Target, a STAS domain-containing protein from Pseudonocardia: MTTLSLVGARHARGDDGVGHTAAVRLVRLRGEIDAFSAPFLRDDLRREVEARPALVAVDLSDLEFMGVAGLNVLIEVRQLADERGTALMLVGSPSPPVERLLGLIGWTVVDEPVRSSRGDHRRTP

Starting design, a 65-residue minibinder: PPELPREYRRFPGYQRLLRALLRAGTPEEEARRQLYLLYRARDRRMSPDAFFREVARAVERAAAR

Co-folded model of the target and the binder:
Amino acid sequence: MTTLSLVGARHARGDDGVGHTAAVRLVRLRGEIDAFSAPFLRDDLRREVEARPALVAVDLSDLEFMGVAGLNVLIEVRQLADERGTALMLVGSPSPPVERLLGLIGWTVVDEPVRSSRGDHRRTP
Amino acid sequence: PPELPREYRRFPGYQRLLRALLRAGTPEEEARRQLYLLYRARDRRMSPDAFFREVARAVERAAAR
Repeated sequence: MTTLSLVGARHARGDDGVGHTAAVRLVRLRGEIDAFSAPFLRDDLRREVEARPALVAVDLSDLEFMGVAGLNVLIEVRQLADERGTALMLVGSPSPPVERLLGLIGWTVVDEPVRSSRGDHRRTP
Repeated sequence: PPELPREYRRFPGYQRLLRALLRAGTPEEEARRQLYLLYRARDRRMSPDAFFREVARAVERAAAR
């Protein structure tokens, strides 16, 4: 069963938007993401991105398993975040199988160095 | 709420990220809490200063869009 925990305080509840638009939404994933649970993860992460924070940081440290369906959700949500002006970053220390899966599409936790590094020429918002 | 020890607050990356969060409208106390939570979510292979710099850069770029 996949669980998602929003780590961080909700600061304000009003419609003014100032306190509610906290700059960082830290989301910790737990358990397993497979074809059954991936749609629920998709809905949850899309909701976090649609709140338009500056950053959605997805912590993979407690994630025990992620299949291709979960990978596809992360790819989809990254695209949505880019469209909304929200950064989406993977953080934490993923298990080796999860790290390998992410590696298939060149996605590393927290901008892992590639040969091009952090240079402005190849960075993508 | 817990905060990072004083020695980490001197890192340029910490200060850069704090400023980025304040510019995004986060109250200072909450921003300091977010920095602590992000630090705990850091990949241990990355130094704290480098981690904070990368997060700050991502926040700054998103804000510029």

The site consisted mainly of target strands and adjoining loops. A nonpolar surface including Ala23, Val24, Leu26, Ala54, Met89 and Val91 was accompanied by the acidic target residues Asp82, Glu99, Asp111 and Glu112. The binder met it with helices 2, 3 and 4 and nearby loops. All structures and all gains or losses in binding were computed, not measured. Each candidate was compared with its parent, the best design up to that point.

The replacement p.Glu54Gly removed a helix 4 glutamate that lay near the like-charged target Asp111. The candidate was far inferior by the score and could not be placed reliably on the target. Glycine destabilizes helices, a cost that probably outweighed any relief from charge repulsion.

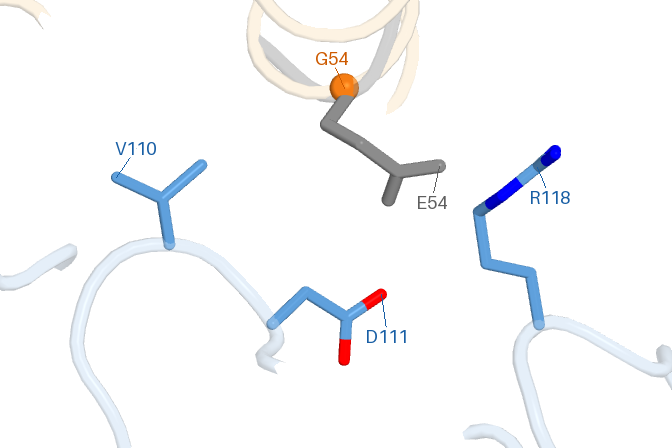
Replacement p.Glu54Gly laid onto the parent's pose, with the old side chain gray, the new residue orange, and target Val110, Asp111 and Arg118 blue. These views use one predicted model apiece and draw its polar contacts as dashes; only those that persist from model to model count as bonds in the text.

One candidate combined p.Arg44Leu and p.Arg57His. In the parent, loop residue Arg44 grazed target Ser93, while Arg57 in helix 4 had no consistent partner. By the score, the pair was greatly inferior, and its binding mode was uncertain. The sparse original contacts did not explain this, and neither replacement could be singled out.

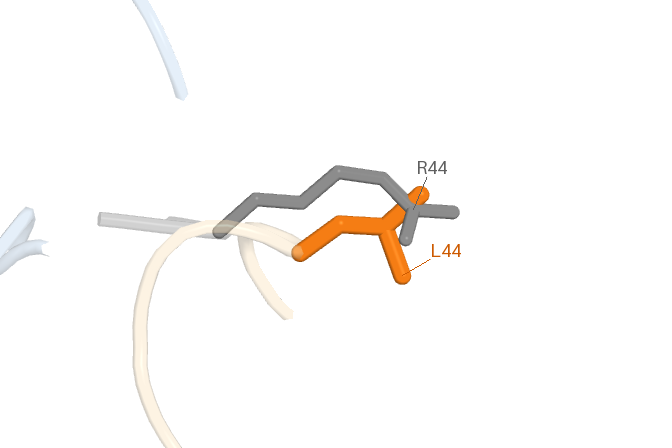
Replacement p.Arg44Leu, with no target residue near enough to be drawn.

In helix 3, p.Gln34Leu altered a glutamine that rested against target Val24. This candidate was inferior to the parent by the score and gave no dependable pose. Although leucine would seem to suit a valine neighbor, the position may have needed the hydrogen-bonding ability of an amide.

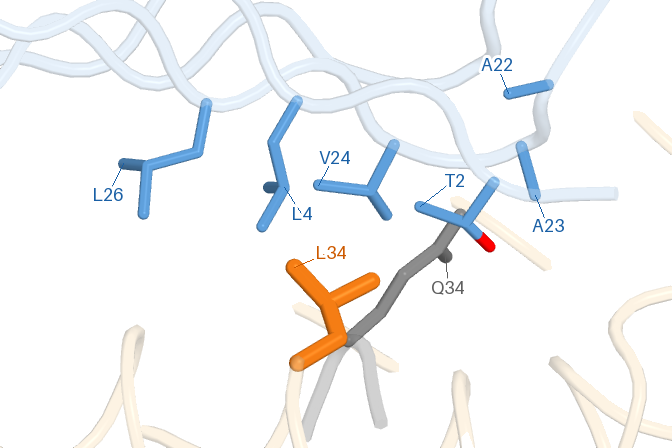
Replacement p.Gln34Leu near target Ala22, Ala23, Val24 and Leu26.

The replacements p.Pro27Lys and p.Ala62Met changed a loop proline that contacted target His11 and a helix 4 alanine seated against target Thr86 and Ala87. The result was markedly inferior by the score, with no well-defined complex. A loosened loop or crowding by the longer methionine could have been responsible, but the two were not tested apart.

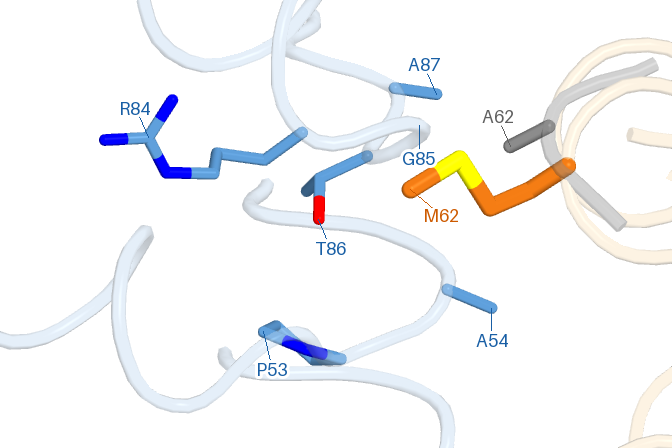
Replacement p.Ala62Met laid onto the parent's pose, beside target Ala54, Gly85, Thr86 and Ala87.

Next, p.Asp43Leu was paired with p.Phe51Met. The binder's loop residue Asp43 had brushed target Gly92, Ser93 and Val109, and its helix 4 residue Phe51 had packed against target Val91. The score placed this candidate as far inferior, and no trustworthy pose emerged. Loss of aromatic packing was one plausible cause, and a hydrophobic side chain at a formerly charged loop position was another.

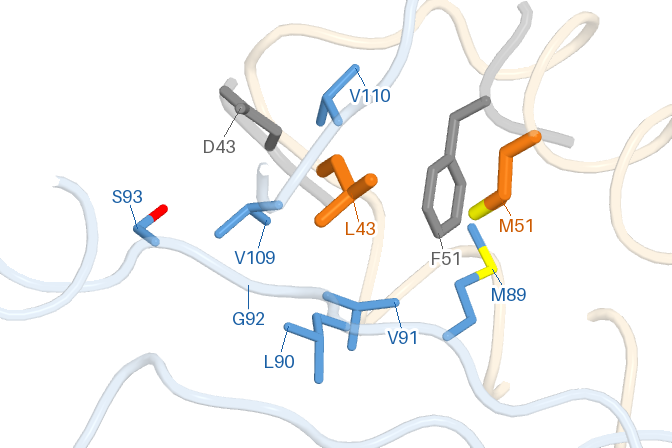
Replacements p.Asp43Leu and p.Phe51Met with target Val91, Gly92, Ser93 and Val109.

With p.Ala58Asn, a polar amide replaced a helix 4 alanine that lay against target Met89. The candidate was comparable to the parent by the score. It was modelled in a different pose, in which Asn58 hydrogen-bonded to target Asn72, so it said little about the original contact. The starting design remained the parent.

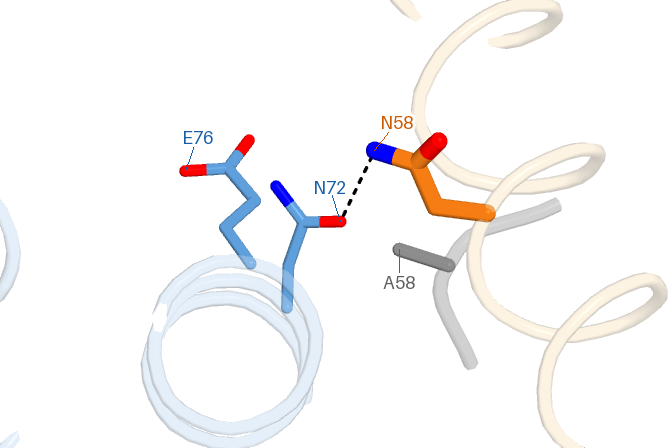
Replacement p.Ala58Asn near target Asn72 and Glu76, with the parent laid onto the new pose.

In helix 2, p.Ala24Phe enlarged an alanine that only just reached target Thr21, Ala23 and Ala54. This candidate proved far superior by the score and became the parent. The ring packed against target Ala23, Pro53 and Ala54, probably burying a nonpolar patch that a methyl group had been too short to cover.

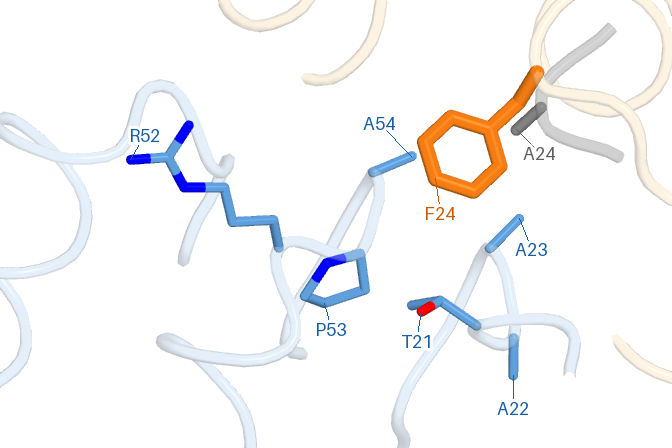
Replacement p.Ala24Phe among target Thr21, Ala23, Pro53 and Ala54.

On the Phe24 parent, p.Ala58Arg lengthened the side chain contacting target Met89. The score was essentially unchanged, and the replacement was not kept. Arg58 lay along target Leu55, Ala87 and Met89, and binder Glu54 also came to rest on Met89. The added packing may have been offset by the cost of confining a flexible, charged residue on a hydrophobic surface.

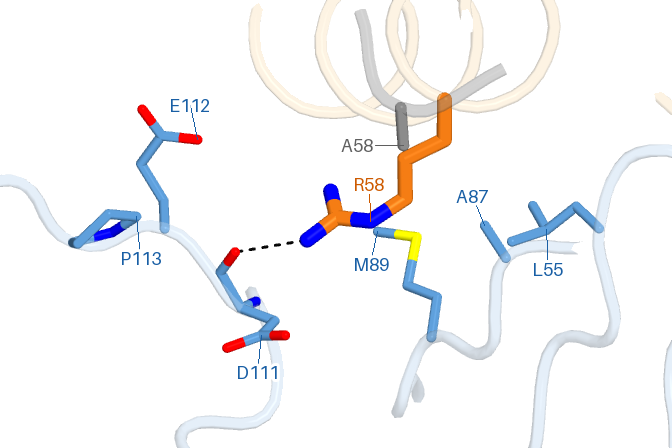
Replacement p.Ala58Arg with target Leu55, Ala87, Met89 and Asp111.

The replacement p.Glu54Lys reversed the charge of a residue that, in this parent, made only glancing contact with target Met89, Val110 and Asp111. It was superior by the score and was carried forward. Lys54 packed against target Met89 and Asp111, formed a salt bridge with Asp111 and hydrogen-bonded to the backbone of target Val109. In the binder's loop, Asp43 settled against target Ser93, while Arg45 gained packing with target Val110 and a backbone-to-backbone hydrogen bond with target Val114. Charge complementarity and the closer loop apparently outweighed the losses: binder Gln34 and Arg65 gave up hydrogen bonds to the target backbone at Val24 and Asp82, and binder Ala58 drew back from Met89.

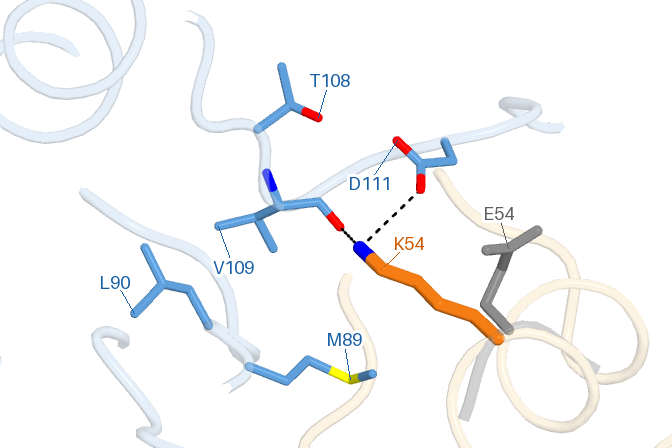
Replacement p.Glu54Lys near target Met89, Val109 and Asp111, with the parent laid onto the new pose.

At the binder's C terminus, p.Arg65His replaced an arginine that leaned on target Gly85 and hydrogen-bonded to its backbone. Candidate and parent were about level by the score, so the parent stood. His65 kept the packing without the hydrogen bond, and binder Arg33 lost its packing against target Gly8. Neither lost contact appeared to contribute much.

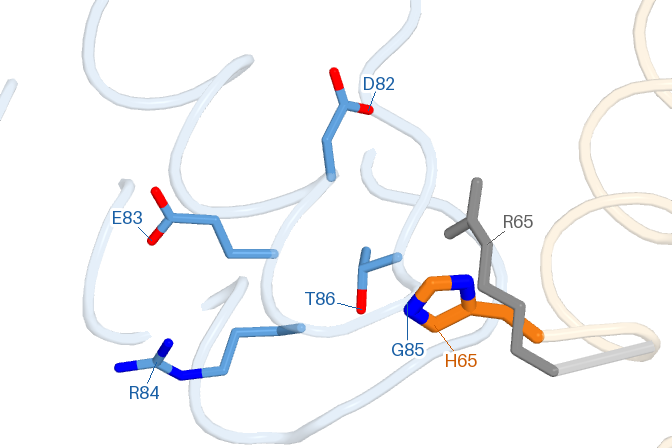
Replacement p.Arg65His beside target Asp82, Arg84, Gly85 and Thr86.

In helix 3, p.Glu30Ala shortened a glutamate that skimmed target Gly8 and His11. The score showed no appreciable difference, and the parent was retained. Ala30 had no persistent contact and the pose shifted. Binder Leu21 and Gln34 engaged target Val24, while binder Arg33 and Leu37 released target Gly8 and Val7, respectively, in what seemed an even exchange.

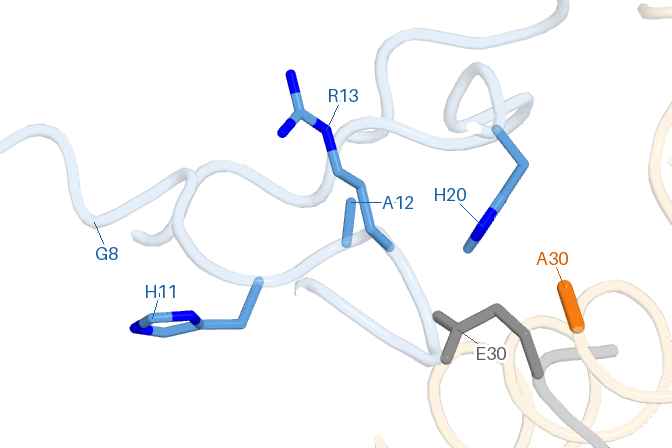
Replacement p.Glu30Ala near target Gly8, His11 and Arg13.

Another candidate, p.Arg65Gln, put a neutral amide in place of the arginine that packed and hydrogen-bonded at target Gly85. It was roughly equivalent by the score and was not adopted. Like histidine, glutamine preserved only the packing, which suggested that this terminal position did not require a positive charge.

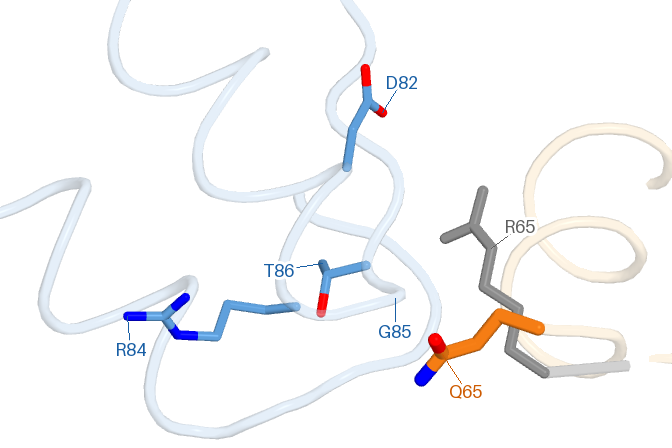
Replacement p.Arg65Gln with target Asp82, Arg84, Gly85 and Thr86.

The replacements p.Asp43Tyr and p.Ala58Arg were then made together. Asp43 had rested on target Ser93 and Val110, and Ala58 had made marginal contact with target Ala54, Leu55, Ala87 and Met89. By the score, the combination was inferior. In a shifted pose, Tyr43 met target Val109 and Val110, and Arg58 contacted target Met89 and formed a salt bridge with target Asp111. Despite further gains nearby, binder Arg45 lost target Val110 and Val114, and binder Arg53 lost its salt bridge with target Glu112. Arg58 had been neutral earlier, which pointed to the bulky tyrosine, but it might now have competed with binder Lys54 for Asp111.

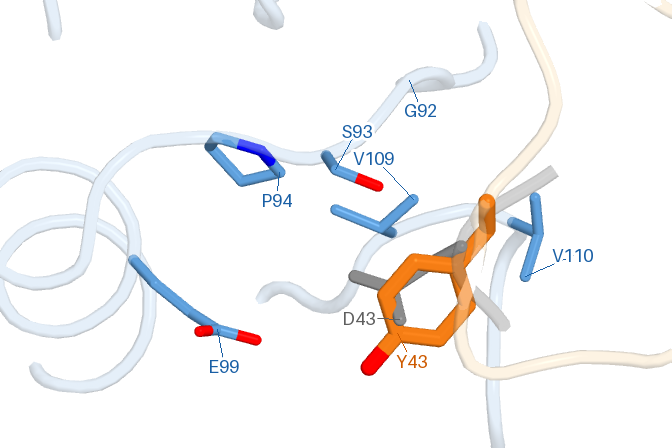
Replacement p.Asp43Tyr among target Ser93, Pro94, Val109 and Val110.

With p.Lys54Val, a short, branched side chain replaced the lysine that engaged target Met89, Val109 and Asp111. The candidate was inferior by the score, and lysine stayed. Val54 scarcely reached Met89, the salt bridge and hydrogen bond disappeared, and binder Asp43 and Arg45 lost the contacts that had arrived with Lys54. This reversal supported the inference that the lysine's reach and charge also helped to seat the loop.

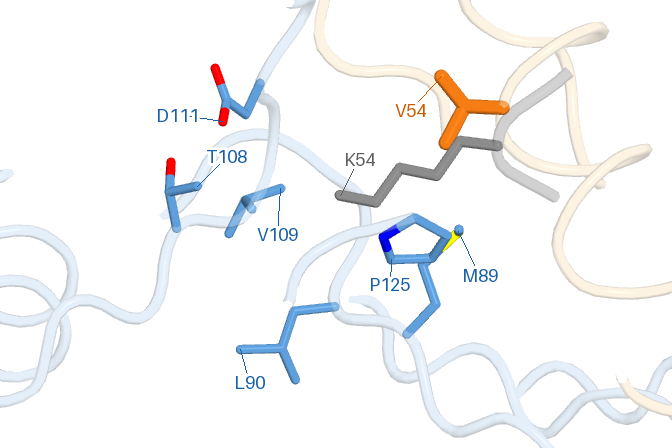
Replacement p.Lys54Val beside target Met89, Val109 and Asp111.

The replacement p.Asp43Ser trimmed the loop residue lying against target Ser93 and Val110. The candidate was on a par with the parent by the score and was not carried forward. Ser43 only lightly touched target Gly92, Ser93 and Val110. Binder Leu21 and Gln34 gained contacts with target Val24, while binder Arg33, Leu37 and Arg53 lost contacts with target Gly8, Val7 and Glu112, respectively. A small polar residue thus seemed sufficient at position 43.

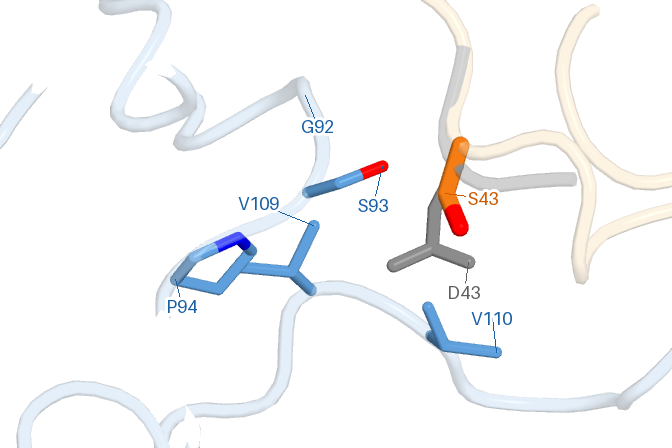
Replacement p.Asp43Ser near target Gly92, Ser93 and Val110.

In helix 2, p.Leu21Met accompanied p.Phe24Leu. Leu21 had been in faint contact with target Ala23 and Val24, whereas Phe24 had covered target Ala23, Pro53 and Ala54. The pair was superior by the score, and both replacements entered the parent. Met21 packed against target Ala23 and Val24, and binder Leu24 retained only Ala23. Elsewhere, binder Arg65 regained its hydrogen bond to the backbone of target Asp82, and binder Val59 parted from target Ala54. The flexible methionine may have compensated for the smaller residue at position 24, although their contributions were not isolated.

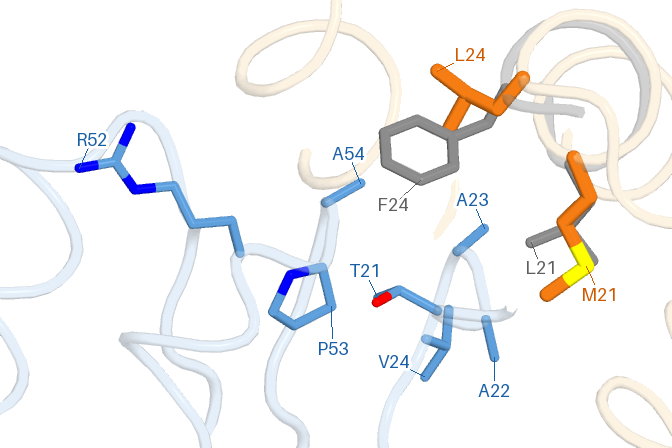
Replacements p.Leu21Met and p.Phe24Leu with target Ala23, Val24, Pro53 and Ala54.

The replacement p.Leu24Val was combined with p.Arg45Tyr. Leu24 had contacted target Ala23, and Arg45 had made a salt bridge with target Glu99, packed against target Val110 and paired its backbone with that of target Val114. This candidate was far inferior by the score, and its position on the target could not be established. Tyrosine could not supply the salt bridge, and valine is shorter and less suited to a helix than leucine, so either or both may have caused the decline.

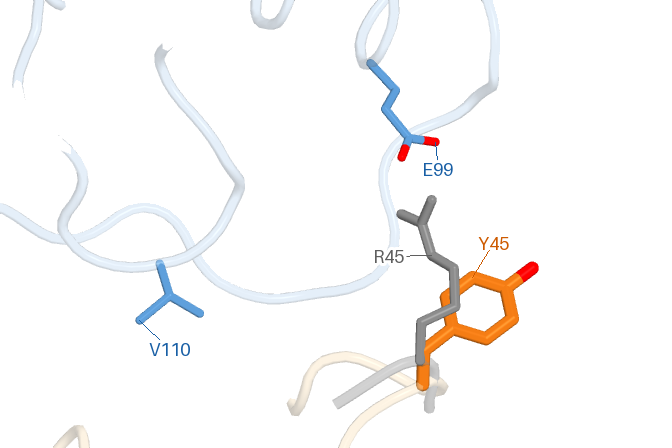
Replacement p.Arg45Tyr beside target Glu99 and Val110.

The best design overall carried p.Leu21Met, p.Ala24Leu and p.Glu54Lys relative to the start, to which it was far superior by the score, and its interface was predicted with confidence: PPELPREYRRFPGYQRLLRAMLRLGTPEEEARRQLYLLYRARDRRMSPDAFFRKVARAVERAAAR

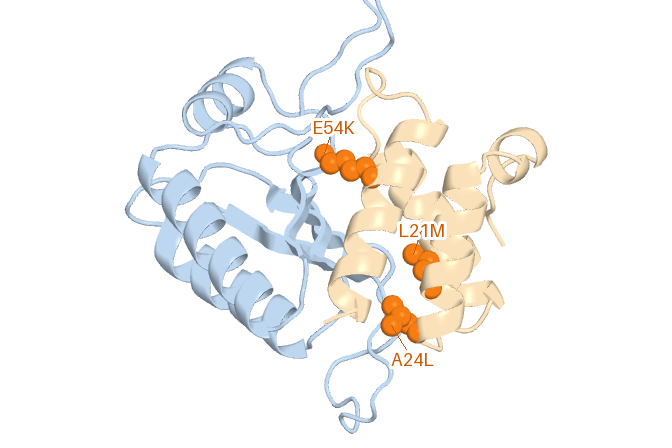
The whole final complex, with the target pale blue, the binder pale orange and the side chains that differ from the start as orange spheres.

The predictions favored a binder that covered the target's nonpolar surface and met its acidic residues with positive charge. At binder positions 21 and 24, this meant sizeable hydrophobic side chains facing target Ala23 and Val24, with methionine and leucine the best pair tried. At position 54, lysine directed toward target Asp111 was preferred to glutamate or valine. Binder Leu37, Leu38, Ala41, Phe51, Val59 and Ala62 supplied further nonpolar packing in the final model, while binder Arg45 paired with target Glu99, and binder Arg53 and Arg57 with target Glu112, though none of these was tested alone. Positions 30, 43, 58 and 65 tolerated the single replacements tried, and extra contacts there did not by themselves improve predicted binding.

The predictions disfavored glycine at helical position 54 and leucine in place of Gln34. Less certainly, because the replacements came in pairs, they argued against large hydrophobic residues at binder positions 43 and 62, valine at position 24, and removal of the binder's Pro27, Arg44, Arg45, Phe51 or Arg57.